The target is a bacterial AsnC family transcriptional regulator.

Target sequence: MYKDLQLKIIERLRHDGRASLREIAQELDTSATTVSKHVERLEEQGILRGFKPILDYSKLGFPITIVTQIKAKGNLIPKIVETLKQDDCLTHVYEITGEFDILAIGKFRDQESMNREIKRLLGHPAIEETNTSVVLSIVKEDAEIRLQ

Starting binder sequence: GRRVVRISPFGSADSRSYDFLQALAKRQRARGGTLALNINRRADSATVTLRFRRGDRVVERSFTKPRAEAEREPVRFEVREDPDGDLDIRVLR

A model of the two together, with the target as the first chain:
């Protein structure tokens, strides 16, 4: 029962991150104080991590997307992860299993900027190899999954 | 139709080749085909792979260049599209 109200608050905020606490309370037939307490609890638990606009990067002048896998020297993976955290061209960075150690997704204005960035990464002494798939078509790029 | 595609793993990019591949991939997806471009880069070399798949037909071509050559000359593919929409791909030296 308590989890149901929290999930409804989350769903409403996923639909419209600009919804006020009063709007949410009215729609869920509860008080703004109750909604505020739930939102605060979600933030304290780290479930609600913040609010950001959803952007179309192609329309912002970043039409090139890549998926790149990086093979690092084994004892140096923590160093590479720190470097990649600071890389503003990368939207996602994951440590993975298999032949490659890291998978990253990047957005770029053009092929020249993409090649320059990948070449710069390959210049890092801890990186042995990069394997880049150039995304020729974006089929789906959602940040959301079904919660119920 | 027929087009030469140039991929420069370490040098300047050829925007016309990328635009062509994007348009071709869009056409092929409408016909149940998939086009993929992969670039593997190591300190001393790069391998560029262009792959087409449609149903049971798979055409995949790869070419590996030493880095010094790849910085000066792109990897080149000849891409031919037949009337049925199938692709043939050949590496050019």
């Amino acid at each position: 029962m308590y989890k149901d109200l929290q999930l409804k608050i989350i769903e409403r905020l996923r639909h419209d991150g600009r919804a006020s606490l009063r709007e949410i309370a009215q729609e869920l037939d509860t008080s703004a104080t109750t909604v505020s307490k739930h939102v605060e609890r979600l933030e304290e638990q780290g479930i609600l991590r913040g609010f950001k606009p959803i952007l179309d990067y192609s329309k912002l002048g970043f039409p090139i997307t890549i998926v790149t896998q990086i093979k690092a020297k084994g004892n140096l993976i923590p160093k590479i992860v720190e470097t990649l955290k600071q890389d503003d061209c990368l939207t996602h960075v994951y440590e993975i299993t298999g032949e490659f150690d890291i998978l990253a997704i990047g957005k770029f204005r053009d092929q020249e900027s993409m090649n320059r960035e990948i070449k710069r990464l390959l210049g890092h002494p801890a990186i042995e190899e990069t394997n880049t798939s150039v995304v020729l078509s974006i089929v789906k790029e959602d940040a959301e999954i079904r919660l119920q | 139709g027929r087009r030469v595609v140039r991929i420069s793993p370490f040098g300047s990019a050829d925007s016309r080749s990328y635009d062509f591949l994007q348009a071709l991939a869009k056409r092929q997806r409408a016909r149940g085909g998939t086009l993929a471009l992969n670039i593997n880069r190591r300190a001393d070399s790069a391998t560029v792979t262009l792959r087409f798949r449609r149903g049971d037909r798979v055409v995949e071509r790869s070419f590996t260049k030493p880095r010094a050559e790849a910085e000066r000359e792109p990897v080149r593919f000849e891409v031919r599209e037949d009337p049925d929409g199938d692709l043939d791909i050949r590496v050019l030296r």

All structures and binding effects described here come from computation, not measurement.

The first variant combines Ala25→Ile and Arg41→Ser. In the binder's first helix, Ala25 rests against target Leu136; in its second strand, Arg41 hydrogen-bonds to target Asn115, packs against Ile118 and pairs with the Thr130 backbone. Following these replacements, predicted binding is reduced, and the starting design remains the current lead. Ile25 still meets Leu136, while Ser41 keeps the backbone pairing but trades Asn115 and Ile118 for Leu122. Those losses may matter, although either replacement could be responsible.

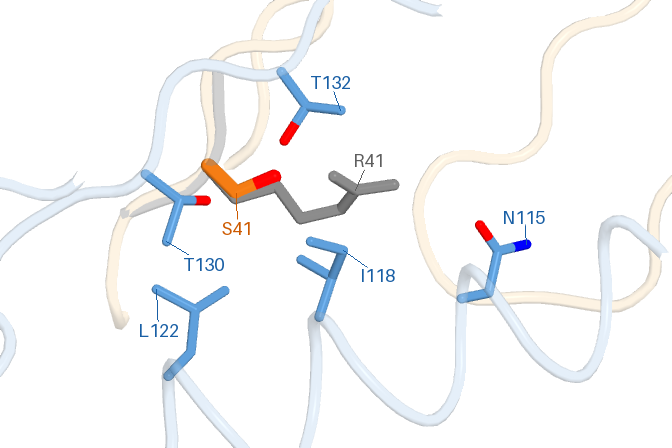
Arg41→Ser beside target Asn115, Ile118, Leu122, Thr130 and Thr132, with the old side chain gray, the new one orange and target residues blue. Each close-up shows one of several predicted models, with close polar atoms joined by dashes; a bond that most other predictions lack is treated as absent in the text.

Ala36→Gly removes a second-strand methyl group that only grazes target Leu136. When it is introduced, modelled binding is essentially unchanged, and alanine stays. Glycine remains just as marginal, suggesting that the methyl contributes little.

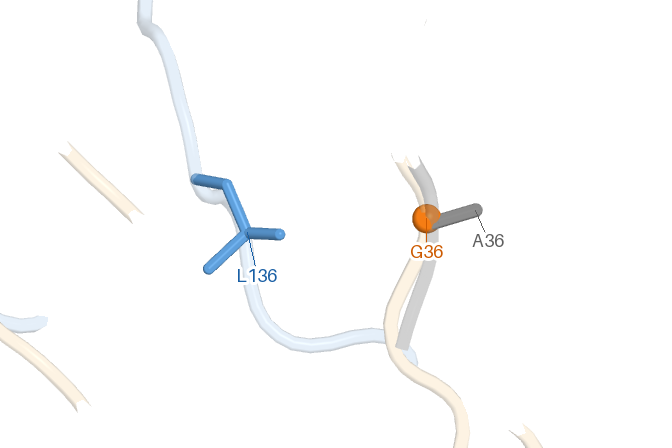
Ala36→Gly beside target Leu136.

Arg29→Lys alters a first-helix residue touching target Val139, and Leu37→Arg a strand residue that packs against target Val134 and pairs with its backbone. The variant brings no predicted gain or loss and is not kept. Arg37 loses both interactions, and binder Leu35 leaves Leu136. Lys29, however, reaches Leu136 and hydrogen-bonds to target Ser137, which may compensate.

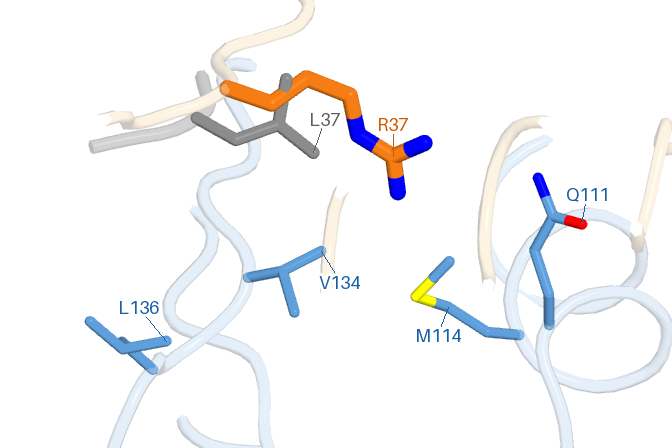
Leu37→Arg with target Gln111, Met114, Val134 and Leu136.

Ser15→Asn changes a first-helix residue without a stable target contact, while Ala43→Pro changes a loop residue skimming target Leu122 and Glu128. The predicted binding outlook is positive, and both enter the current lead. Asn15 hydrogen-bonds to the backbone of target Arg109 and Gln111 and packs against Asp110, and binder Asp14 gains a backbone bond to Gln111. The longer reach of the amide is a plausible cause, though proline could also help by stiffening its loop.

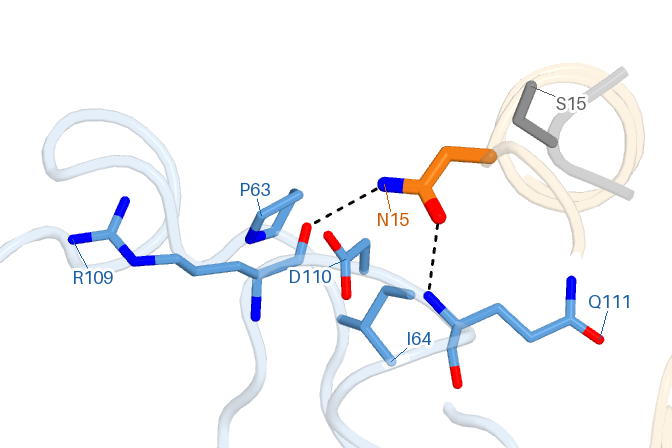
Ser15→Asn with target Pro63, Ile64, Arg109, Asp110 and Gln111.

The next variant pairs Ile7→Tyr, at a first-strand position brushing target Gln111, with Leu37→Gln, at the contact with target Val134. Following these replacements, computed binding is reduced, and neither is retained. Tyr7 finds no lasting partner, Gln37 loses its packing and backbone pairing, and binder Asn15 lets go of Arg109 and Asp110. Because the Arg37 variant tolerated similar losses at Val134, those alone may not explain the decline.

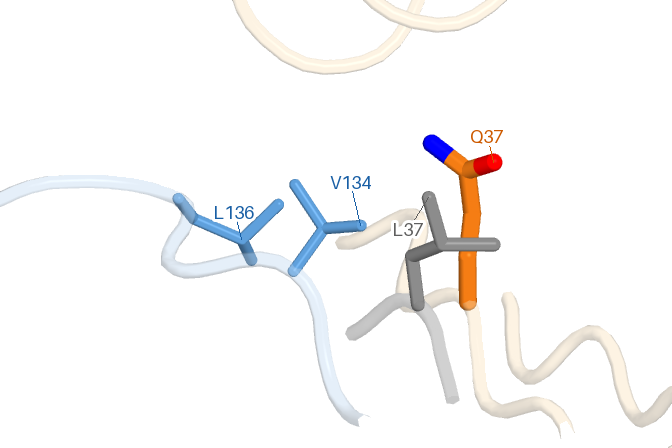
Leu37→Gln with target Val134 and Leu136.

Arg41→Asn shortens a side chain that, in the current lead, bonds to target Asn115 and lies against Ile118 and Leu122. When it is introduced, predicted binding improves, and it is carried forward. Asn41 preserves the Thr130 pairing and, unlike serine, the Ile118 contact. Binder Ile39 now packs against Val134, and binder Arg67 changes from an unfavorable like-charge neighbor of target Lys119 into a packing partner. A compact, neutral residue that still reaches Ile118 may let the surrounding interface settle.

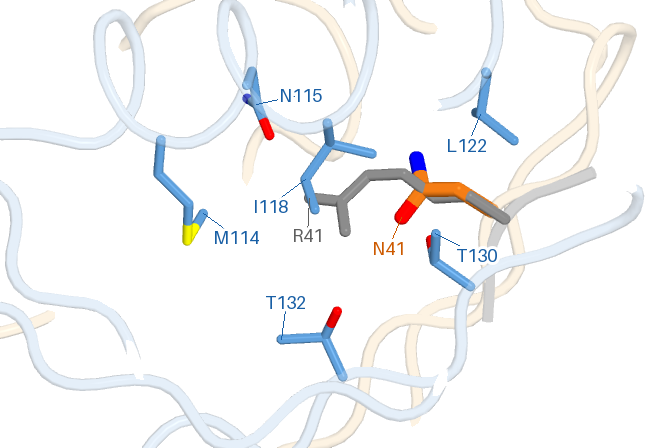
Arg41→Asn with target Met114, Asn115, Ile118, Leu122, Thr130 and Thr132.

Ala13→Ile enlarges a loop residue at the fringe of target Gln111, and Ala25→Tyr enlarges the helix residue facing target Leu136. This variant is dropped, as it is predicted to bind far worse. Ile13 gains a backbone bond to Gln111 and Tyr25 extends to Ser137, but binder Ser8 and Phe10 lose their backbone bonds to Gln111, Asn115 and Lys119. Added bulk at either position may displace the loop.

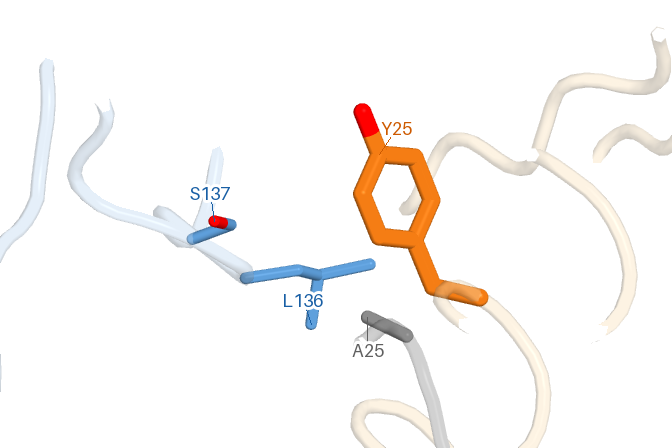
Ala25→Tyr with target Leu136 and Ser137.

Phe10→Ala removes a loop aromatic ring that lies against target Lys119 and Leu122, at a residue that also makes a backbone bond to Lys119. The computed outlook is strongly negative, so phenylalanine stays. Ala10 scarcely reaches the target, and packing by binder Ile39 and Arg67 also disappears. The ring probably anchors the loop by covering leucine and the nonpolar stem of lysine.

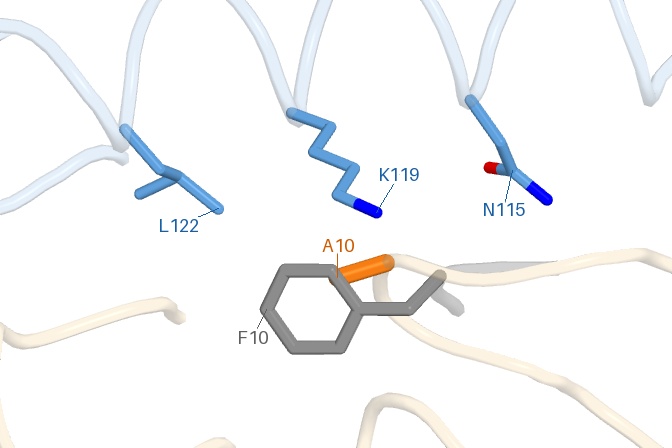
Phe10→Ala with target Asn115, Lys119 and Leu122.

Gln22→Lys affects a first-helix residue that bonds to the backbone of target Pro63 and packs against Leu136. It comes with Phe63→Glu in the binder's fourth strand, which has no persistent target contact. Following these replacements, predicted binding is enhanced, and both join the current lead. Lys22 keeps glutamine's contacts, Glu63 stays out of the interface, and binder Ile39 loses its Val134 packing. The contacts do not explain the gain.

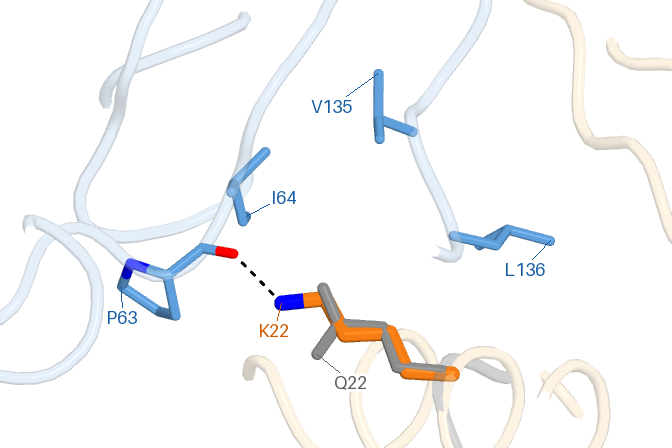
Gln22→Lys with target Pro63, Ile64, Val135 and Leu136.

Pro43→Val revisits the loop position bordering target Leu122 and Glu128. When it is introduced, expected binding is essentially unchanged, and proline remains. Valine is equally peripheral, suggesting that proline's rigidity is not essential.

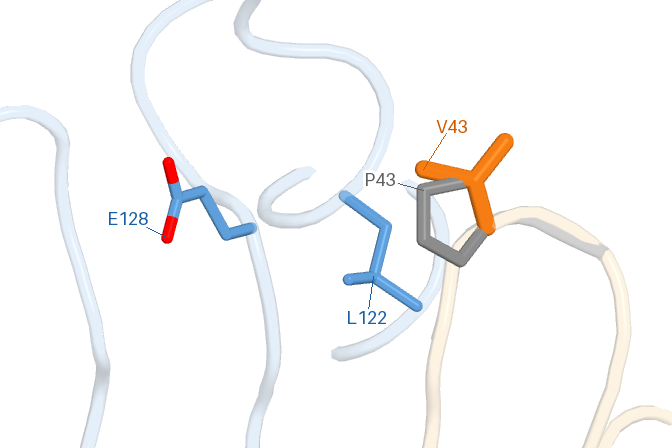
Pro43→Val with target Leu122 and Glu128.

Tyr18→Met replaces a first-helix ring set against target Ile64, Gln111 and Val134, while Asn41→Tyr places a ring at the Ile118 contact. The variant is predicted to bind much worse and is discarded. Met18 loses Ile64. Tyr41 spreads onto target Leu122, Thr130 and Thr132, yet binder Asn40 and Arg67 lose their packing against Glu129 and Lys119. Poorer filling at position 18, crowding at 41, or both may be responsible.

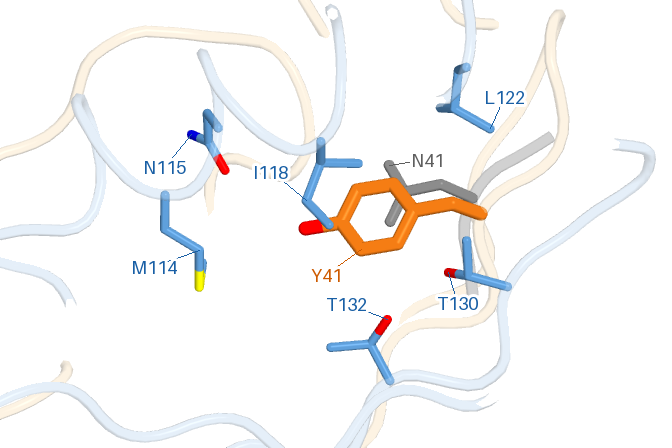
Asn41→Tyr with target Met114, Asn115, Ile118, Leu122, Thr130 and Thr132.

Tyr18→Phe removes the hydroxyl from that same helix ring, and Leu37→Ala trims the strand residue on target Val134. The predicted outlook is neutral, leaving the current lead in place. Phe18 retains tyrosine's partners and adds target Met114, while Ala37 keeps both packing and backbone pairing. The hydroxyl and leucine's full length seem dispensable, at least in combination.

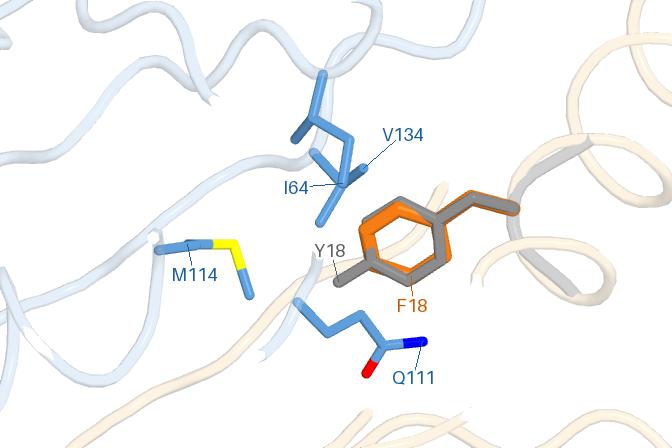
Tyr18→Phe with target Ile64, Gln111, Met114 and Val134.

Leu35→Phe alters a second-strand residue resting on target Leu136. Following this replacement, modelled binding is reduced, and leucine is retained. Phe35 still contacts Leu136, so the contacts offer no clear explanation; a flat ring may simply fit less well than a branched chain.

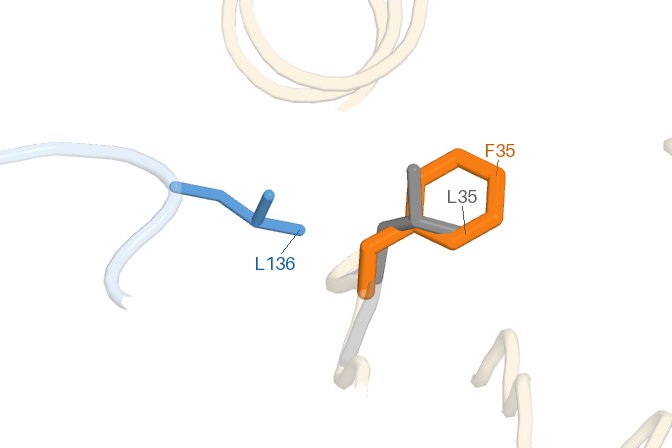
Leu35→Phe beside target Leu136.

Leu21→Ile changes a first-helix residue now only lightly touching target Leu136, and Leu35→Met changes its closer partner on the strand. When both are introduced, predicted binding is greatly weakened, and neither is kept. Ile21 remains marginal, Met35 withdraws from Leu136, and binder Arg6 loses its backbone bond to Gln111. Leucine's shape may matter at 35, but isoleucine, which is less suited to helices, could share the blame.

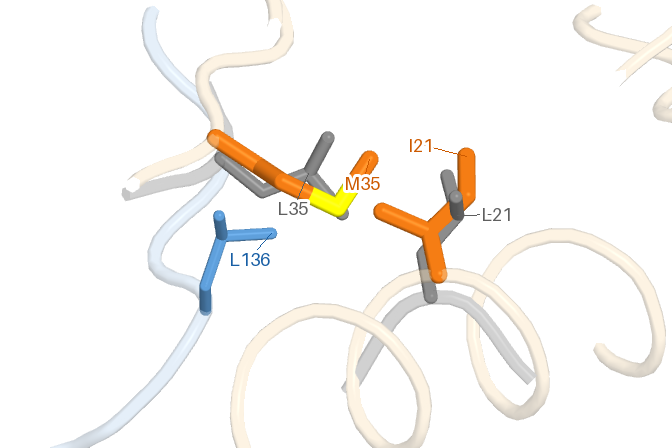
Leu35→Met and Leu21→Ile beside target Leu136.

Tyr18→Lys substitutes a flexible, charged chain for the ring contacting target Ile64, Gln111 and Val134. This variant is dropped, with far weaker computed binding. Lys18 leaves those partners and merely skirts Val135 and Leu136, while binder Arg6 and Ser8 lose their backbone bonds to the target. Together with the methionine and phenylalanine variants, this suggests that the largely nonpolar patch favors an aromatic ring.

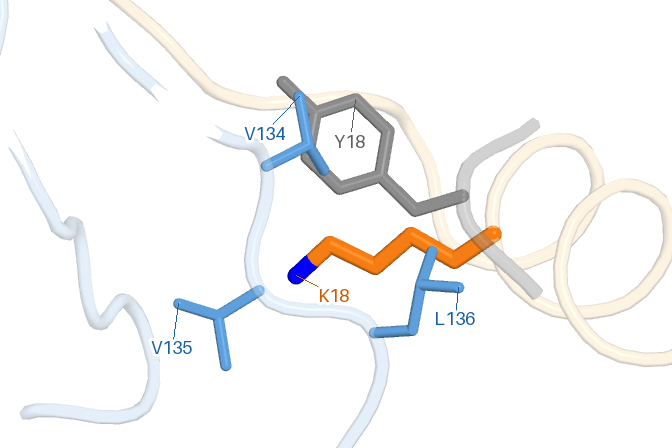
Tyr18→Lys with target Val134, Val135 and Leu136, the old binder being superimposed on the new pose.

Ile7→Pro alters the first-strand residue near target Gln111, and Arg67→Leu the second-helix residue lying against target Lys119. The predicted outlook is markedly negative, and both are set aside. Leu67 has no stable target contact. Although binder Tyr18 gains hydrogen bonds, Arg6 and Phe10 lose their backbone bonds and Ser12 leaves target Glu112. Proline may distort the approach to the loop, but its effect cannot be separated from that of leucine.

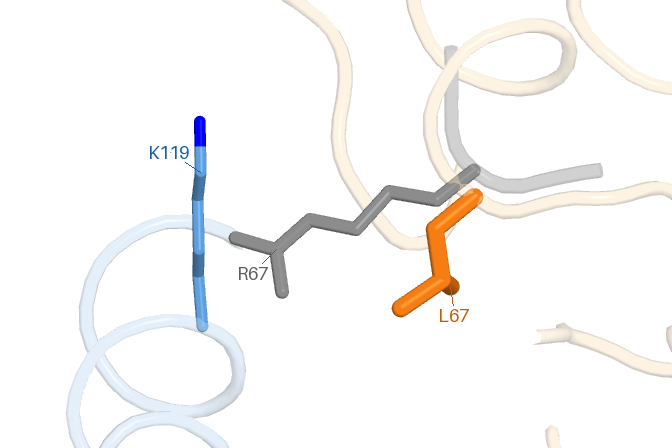
Arg67→Leu beside target Lys119.

The best design overall carries Ser15→Asn, Gln22→Lys, Arg41→Asn, Ala43→Pro and Phe63→Glu. It is predicted to bind far better than the starting design, with a confidently modelled interface.

Final binder sequence: GRRVVRISPFGSADNRSYDFLKALAKRQRARGGTLALNINNRPDSATVTLRFRRGDRVVERSETKPRAEAEREPVRFEVREDPDGDLDIRVLR

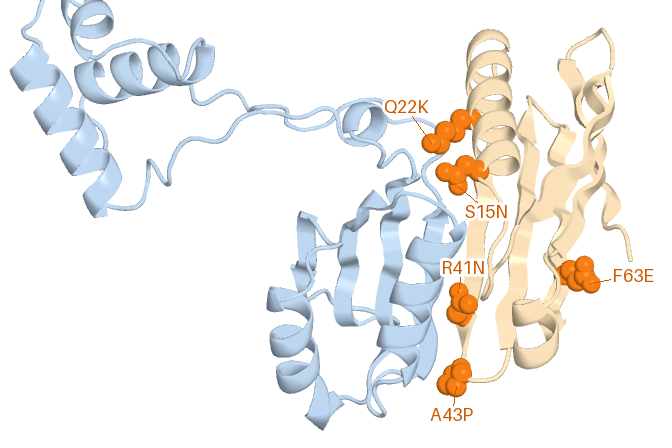
The whole final complex, with the target pale blue, the binder pale orange and side chains differing from the start as orange spheres.

For this target, the predictions favor a binder strand paired with target Thr130, Thr132 and Val134, with polar side chains at binder positions 38, 40 and 42 meeting target Asn131 and Glu129. They also favor backbone bonds from the binder's first strand and following loop to target Gln111, Asn115 and Lys119. The best-supported side chains are phenylalanine at 10 against target Lys119 and Leu122, an aromatic ring at 18 against Ile64 and Val134, leucine at 35 against Leu136, and a compact asparagine at 41 against Ile118. Asn15 and Lys22, which bond to the target backbone, belong to favorable pairs but are not tested alone. Binder positions 36 and 43 appear tolerant, and 37 may need only a small nonpolar group.

The predictions argue against removing the ring at 10, placing lysine at 18 or phenylalanine at 35. Less certainly, they discourage bulk at 13, 25 and 41 and the replacement of Ile7, Leu21 or Arg67. New contacts offer little predicted benefit when they come at the cost of the loop's backbone bonds.